Biochemist: The target is the ATP-dependent DNA helicase UvrD/PcrA from Pseudomonadota: MSLTDAYRTPPAEARAPAVSLGNRGRTDLQLGQRVFHGKFGYGTIAQIEGNKLEIDFEHAGRKRVLDSFVSVG

The starting antibody Fv, numbered sequentially along each chain, is: VH: EVQLVQSGAEVKKPGSSVKVSCKASGYTFTDYIISWVRQAPGQGLEWMGEIVPEFGNAYYAQKFQGRVTITADESTSTAYMELSSLRSEDTAVYYCARFPLYDGDDSTYWGQGTLVTVSS VL: NFMLTQPHSVSESPGKTVTISCTRSSGSIGDSDIQWYQQRPGSAPTTVIYRDKKRPSGVPDRFSGSIDSSSNSASLTISGLKTEDEADYYCQSRLKGSQVIVFGGGTKLTVL

Computed backbone of the complex, before any changes:
Amino acid sequence: MSLTDAYRTPPAEARAPAVSLGNRGRTDLQLGQRVFHGKFGYGTIAQIEGNKLEIDFEHAGRKRVLDSFVSVG
Amino acid sequence: EVQLVQSGAEVKKPGSSVKVSCKASGYTFTDYIISWVRQAPGQGLEWMGEIVPEFGNAYYAQKFQGRVTITADESTSTAYMELSSLRSEDTAVYYCARFPLYDGDDSTYWGQGTLVTVSS
Amino acid sequence: NFMLTQPHSVSESPGKTVTISCTRSSGSIGDSDIQWYQQRPGSAPTTVIYRDKKRPSGVPDRFSGSIDSSSNSASLTISGLKTEDEADYYCQSRLKGSQVIVFGGGTKLTVL
């Protein structure tokens, strides 16, 4: 079994569902876009650095989060 | 000081299961990801899966799907990895590692490793 | 769904400089951060570079990281080589938009 097989799908979850990212892929994320994070609520993307986002959250201030835990809208 | 302290070495028979613990201290447990990575003798690092304690979600490498279960106990700041249906090629050192989730230190911290030996 | 390819081994003399490459097989090297880990024999890995080029506290500035988009690769450069730098070195990234972690195959650095 190769390392390539390890990267095709996420493993089964052990608890309640994660914050959904949908099936849109990461090309839909842009500077200035409003997004939602399961812990911090809504915010606006201030910087994109690879798979990490700096987001100005409306009620939590600026945070750096993984793109896999935000959704558009 | 960030520390990840793992349970001791184990010797197992083929077909059995092993559960390795990883107790975290020196940081807020729910702000980070705990991944499990193994290393067979003389081999490289192989990612098995991870848990995100904040959201309670576990994610698994496809190779281990169905055989591995990763859990966390927030009250004790401890993550667990259980690997079932053990076979000789599962002989390895098993590491837990802390990865960033949001703010804070982006550097990865590693447990000391747990040797699991599977022999008949 | 990508691999990170490293040379199996590299060697160099004390005081010299070595560069260890980490080439991504598909997608862009810039899609996710690159970490570099040092693993001495019998020990757990430790981080020498994170976020492509940043050093954790306590890691000397003779360790540096870089990205080359044209070759789709990352590099770890160790200058002023010391015998204690003899170790295995791994690069690591994540698959963008997922939780999957990818490690490079590892490079054995020998300091002769």

Structural biologist: All structures and binding changes here are computational predictions, not observations.

Biochemist: How would you describe the impact of heavy D106Y/light G97E on binding?

Structural biologist: Negative, most likely. CDR-H3 trades an acid for a ring, and CDR-L3 a flexible glycine for an acid. Neither this candidate nor the start docks reliably, so contacts offer no explanation.

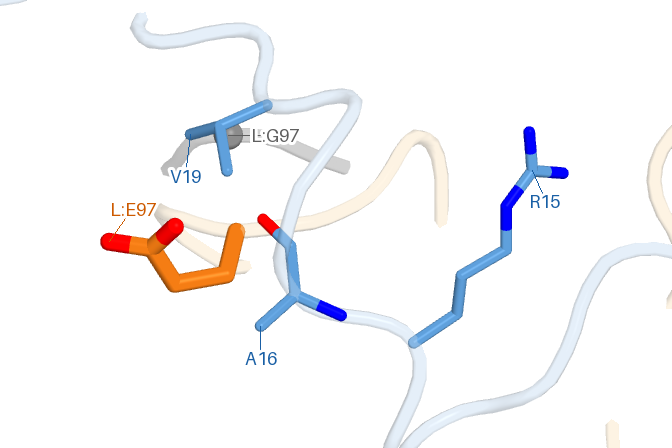
Light G97E near target R15, A16 and V19, old binder overlaid on the new pose, with the old side chain gray, the new orange and the target blue. Throughout, dashed lines are the polar contacts of just the one model drawn; only those that persist from model to model count as bonds in the text.

Biochemist: Does heavy Y59M/Y102E bind more tightly than the running best?

Structural biologist: No, less tightly, by prediction. CDR-H2 and CDR-H3 each lose an aromatic ring, and the binding geometry remains uncertain.

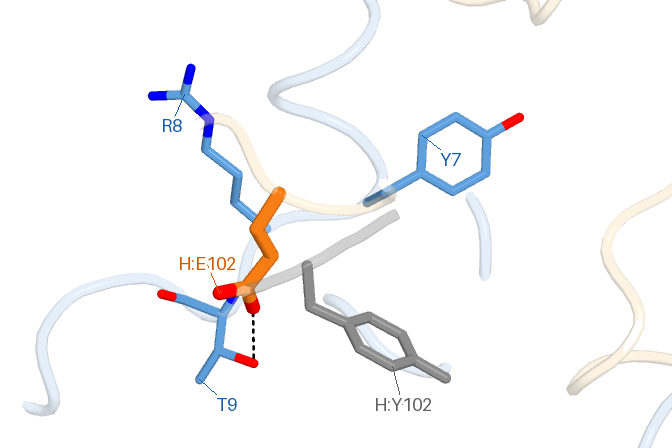
Heavy Y102E near target Y7, R8 and T9, old binder overlaid on the new pose.

Biochemist: Tag heavy D103Y/light G97N: better, worse or tie?

Structural biologist: Worse, as modelled. It removes a CDR-H3 charge and the CDR-L3 glycine without producing a trustworthy pose.

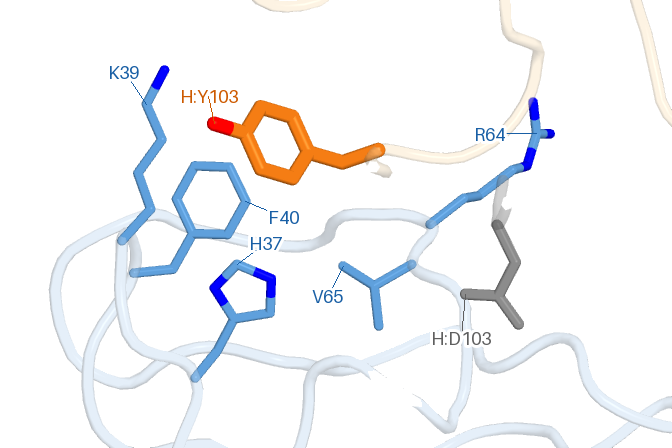
Heavy D103Y near target H37, F40 and R64, old binder overlaid on the new pose.

Biochemist: What is the impact of heavy Y102L/light S32L?

Structural biologist: Negative, the prediction says. Leucines replace hydroxyl-bearing residues in CDR-H3 and CDR-L1, but their partners are unclear.

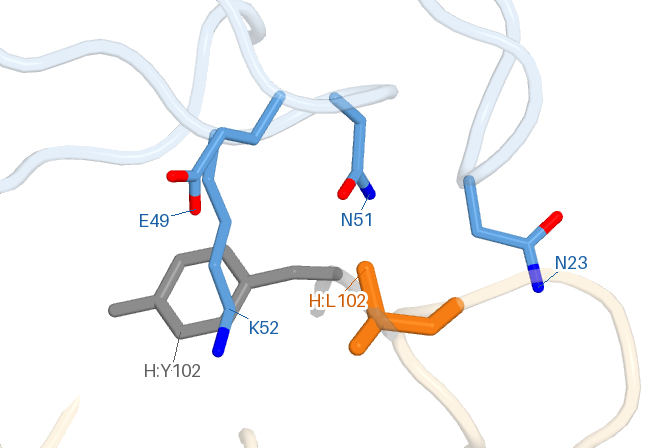
Heavy Y102L near target N23, N51 and K52, old binder overlaid on the new pose.

Biochemist: Does heavy L101E/light G97E tighten binding?

Structural biologist: No, weaker binding is expected. Both CDR3 loops gain an acid, and the placement is still unresolved.

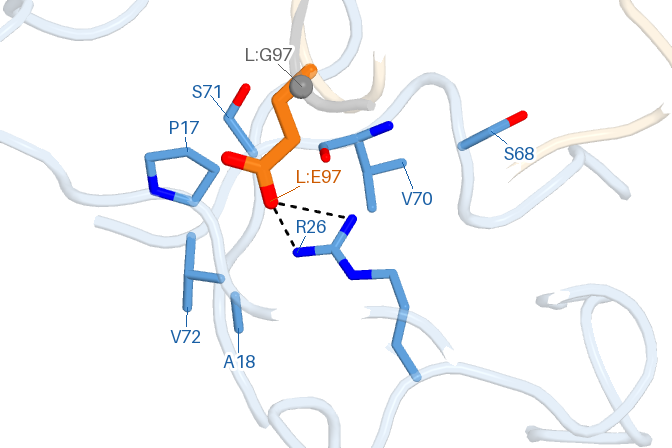
Light G97E near target R26, S68 and V70, old binder overlaid on the new pose.

Biochemist: Better, worse or tie for light R51Y/G97F?

Structural biologist: Predicted worse, so the start remains the running best. Rings in CDR-L2 and CDR-L3 bring no dependable pose. Every candidate replacing light G97 so far loses, which may reflect a need for glycine, though each carries another swap.

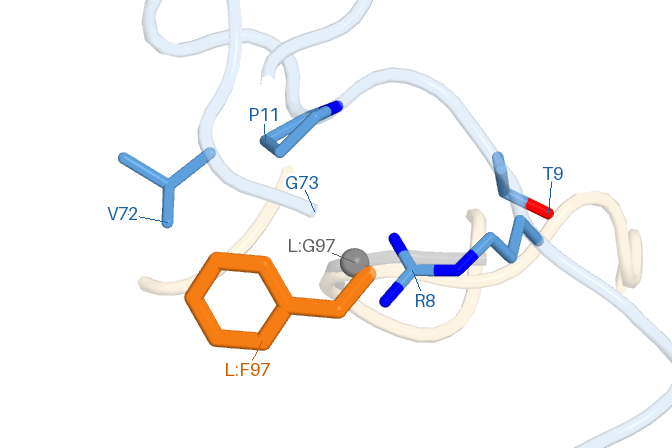
Light G97F near target R8, P11 and V72, old binder overlaid on the new pose.

Biochemist: How does heavy E54I/light S32G affect binding?

Structural biologist: Very positively, by prediction, and both swaps enter the running best. A defined pose emerges, with heavy I54 in CDR-H2 against target K39, and light G32 in CDR-L1 grazing target N51. Isoleucine can suit lysine's hydrocarbon stem, and glycine may let its loop settle, but I cannot separate their contributions.

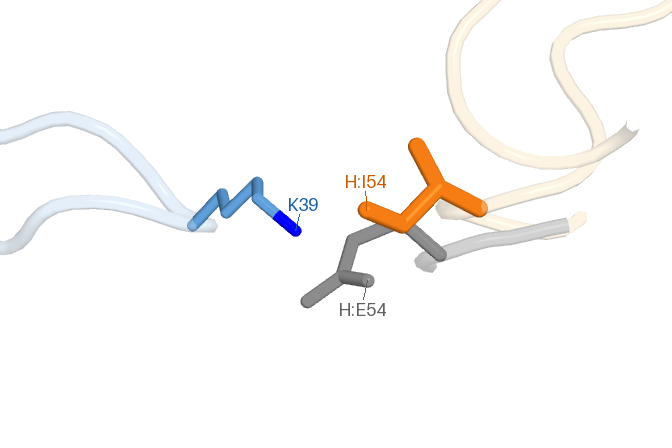
Heavy E54I beside target K39.

Biochemist: Does heavy Y59W/light S98Y bind more tightly than that?

Structural biologist: No, far less tightly, as computed. Heavy Y59 brushes target A6 and F69, while light S98 brushes target A6 and S68. With the swaps, the pose becomes unreliable, perhaps because there is little room for bulkier side chains.

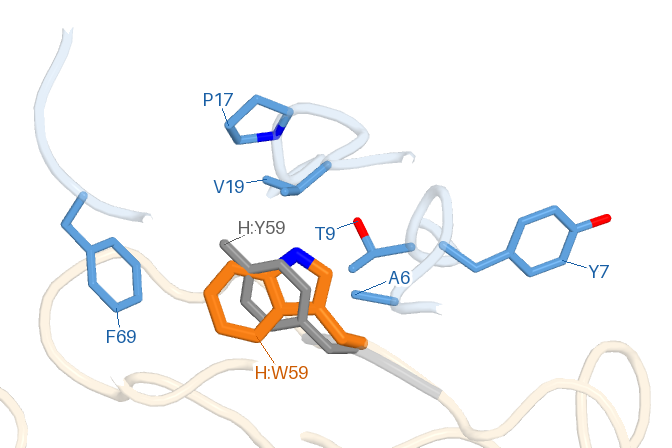
Heavy Y59W overlaid on the earlier pose, near target A6 and F69.

Biochemist: Which tag fits light G30F/D31L?

Structural biologist: Far worse, in the model. In CDR-L1, G30 skims target G50, and D31 hydrogen-bonds to target N51, backbone to backbone. The candidate has no clear placement. Leucine keeps those backbone atoms, so I suspect the greasy pair distorts or crowds the loop.

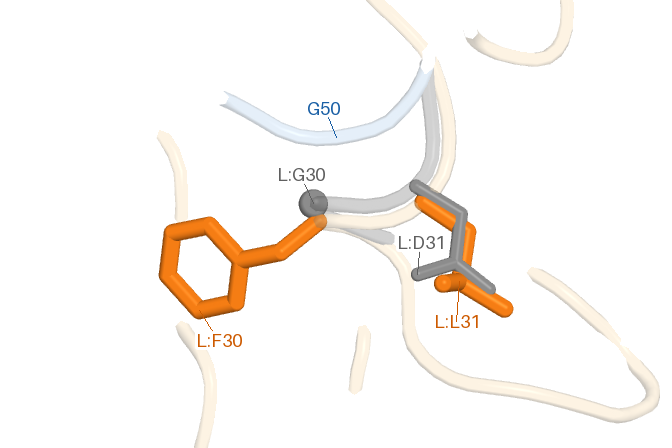
Light G30F/D31L overlaid on the earlier pose, near target G50.

Biochemist: What effect does light K96R/S98G have?

Structural biologist: Strongly negative, most likely. In CDR-L3, K96 hydrogen-bonds to target G50's backbone and rests against target G50 and N51, while light S98 makes only glancing contact. The charge survives, yet the docking turns uncertain. Arginine's broader tip may fit poorly, or glycine may loosen the loop.

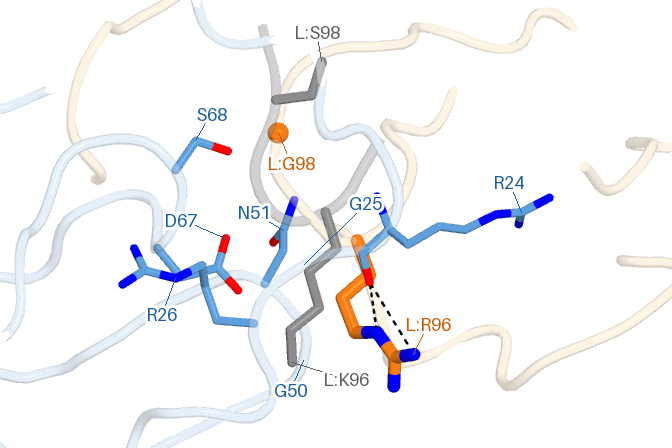
Light K96R/S98G near target G50, N51 and S68.

Biochemist: Does heavy I54L/N57K bind more tightly than the running best?

Structural biologist: Yes, more tightly, by prediction, and both swaps carry forward. The pose shifts, but heavy L54 leans on target K39 as isoleucine does, and heavy position 57 has no consistent partner before or after. The contacts don't explain the gain.

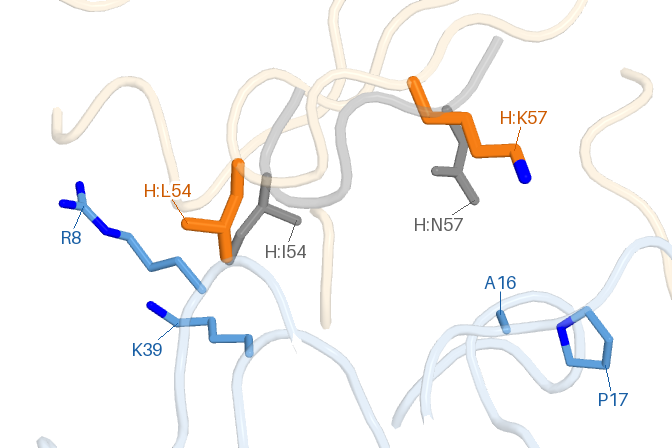
Heavy I54L/N57K near target R8, P17 and K39.

Biochemist: How would you tag heavy F55Y/Y102F?

Structural biologist: Far worse, as modelled. Heavy F55 lies against target G38 and F69, and heavy Y102 against target K39 and F40. Adding a hydroxyl to one ring and removing it from the other leaves no convincing pose. Burying the new hydroxyl could be costly, though either swap may be responsible.

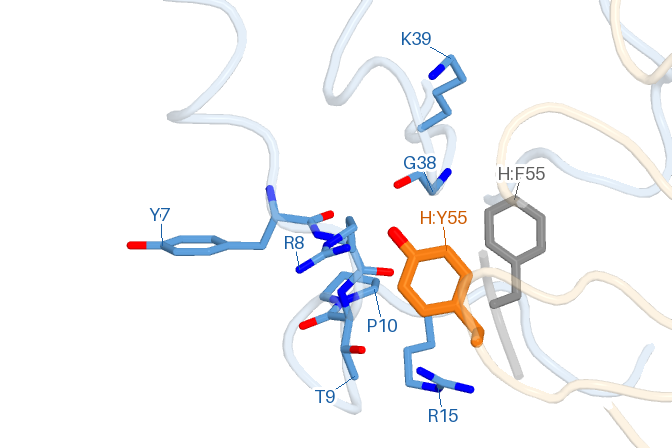
Heavy F55Y overlaid on the earlier pose, near target R8, G38 and K39.

Biochemist: And the impact of heavy F55W/light D33N?

Structural biologist: Negligible, most likely, so neither is kept. Heavy W55 retains target G38 and F69 and reaches target R15, A16 and P17. Light N33 trades aspartate's salt bridges with target K52 and R64 for hydrogen bonding and packing with K52. The shifted pose adds heavy-chain contacts but breaks light Q99's hydrogen bond to target S68, so gains and losses may cancel.

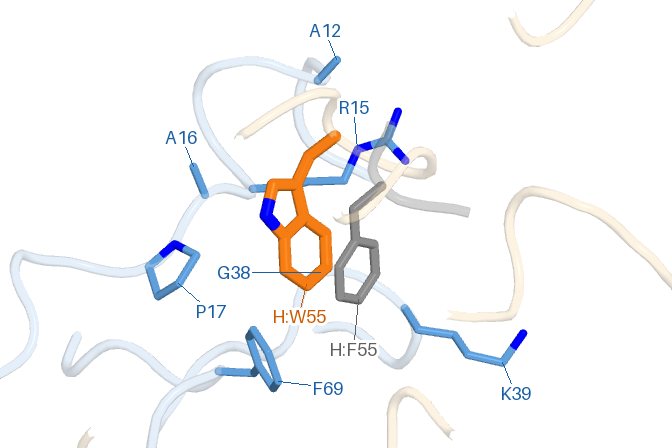
Heavy F55W near target R15, A16, P17, G38 and F69.

Biochemist: Is binding tighter with heavy L54E/light D33W?

Structural biologist: Yes, predicted tighter, making this the running best. Heavy position 54 regains its starting glutamate, which still lies along target K39 and adds salt bridges to target R8 and K39. Light W33 packs against target K52 and R64 instead of pairing charges, plausibly because a broad ring suits long cationic side chains. The pose shifts, bringing heavy F55 onto target H37 and K39, and heavy D103's backbone into a hydrogen bond with target R64. Neither swap earns sole credit, but glutamate evidently fits in this setting.

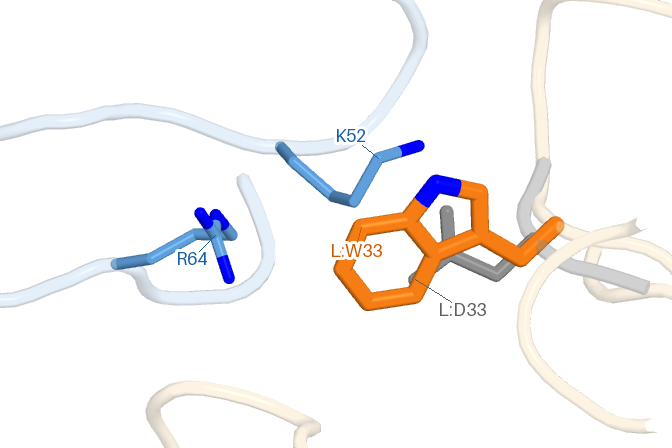
Light D33W beside target K52 and R64.

Biochemist: Is heavy I33L/light S26L better, worse or a tie?

Structural biologist: Much worse, by prediction. Heavy I33 in CDR-H1 presses on target F69, and light S26 in CDR-L1 hydrogen-bonds to target N23. The leucines change the branching at one site and remove the hydroxyl at the other. Either could explain why the candidate no longer docks reliably.

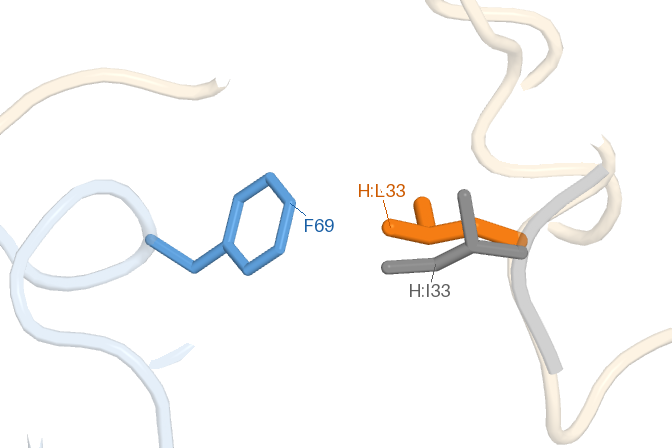
Heavy I33L overlaid on the earlier pose, beside target F69.

Biochemist: How would you describe the impact of light W33D/Q99I?

Structural biologist: Strongly negative, most likely. Light D33 recovers its salt bridges with target K52 and R64. Light I99 still touches target F69 but loses glutamine's packing and hydrogen bonds with target S68. As the pose moves, heavy F55 leaves target H37, and heavy D103 loses hydrogen bonds to target R64. The restored charge pairing apparently cannot offset those losses.

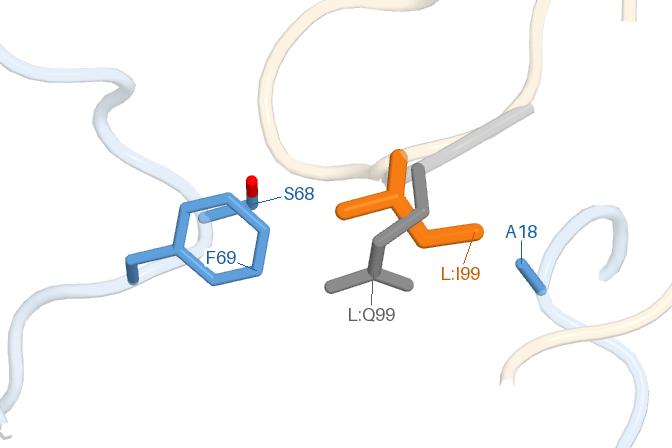
Light Q99I near target S68 and F69, old binder overlaid on the new pose.

Biochemist: Which design is best overall?

Structural biologist: The heavy L54E/light D33W candidate, predicted to bind far better than the start. Its net changes are heavy N57K and light S32G/D33W: VH: EVQLVQSGAEVKKPGSSVKVSCKASGYTFTDYIISWVRQAPGQGLEWMGEIVPEFGKAYYAQKFQGRVTITADESTSTAYMELSSLRSEDTAVYYCARFPLYDGDDSTYWGQGTLVTVSS VL: NFMLTQPHSVSESPGKTVTISCTRSSGSIGDGWIQWYQQRPGSAPTTVIYRDKKRPSGVPDRFSGSIDSSSNSASLTISGLKTEDEADYYCQSRLKGSQVIVFGGGTKLTVL

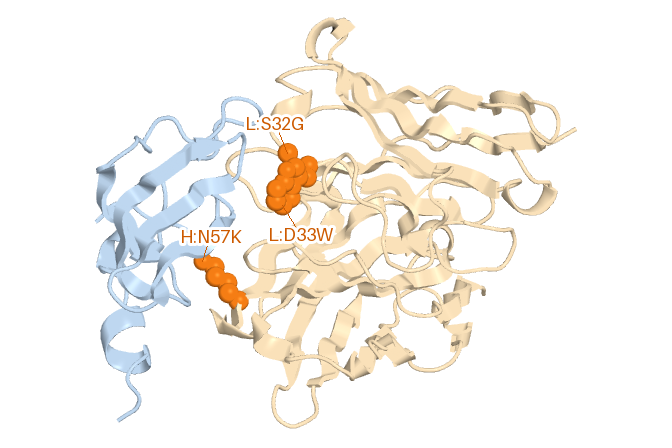
The final complex, target pale blue and binder pale orange, with side chains that differ from the start as orange spheres.

Biochemist: What does this target want from a binder?

Structural biologist: The predictions favor hydrophobic and aromatic side chains around target F69, from heavy I33, V52, F55, Y59 and L101. Target K39 takes acids at heavy D31 and E54, with rings at heavy F55 and Y102. Target K52 and R64 accept an aromatic face at light W33, while heavy D103 hydrogen-bonds to R64.

The light chain supplies much of the polar fit. Its R24 and S26 bond to target N23, its D31 backbone to target N51, its G97 backbone to target D67, and its Q99 to target S68. Light K96 lays a long side chain against target G50 and N51.

The predictions also favor keeping light positions 30, 32 and 97 small. They discourage extra bulk at heavy 59 and light 98, hydrophobic replacements for light S26 or Q99, and even conservative changes at heavy I33, heavy Y102 or light K96. Because the swaps come in pairs, each single-position warning remains an inference.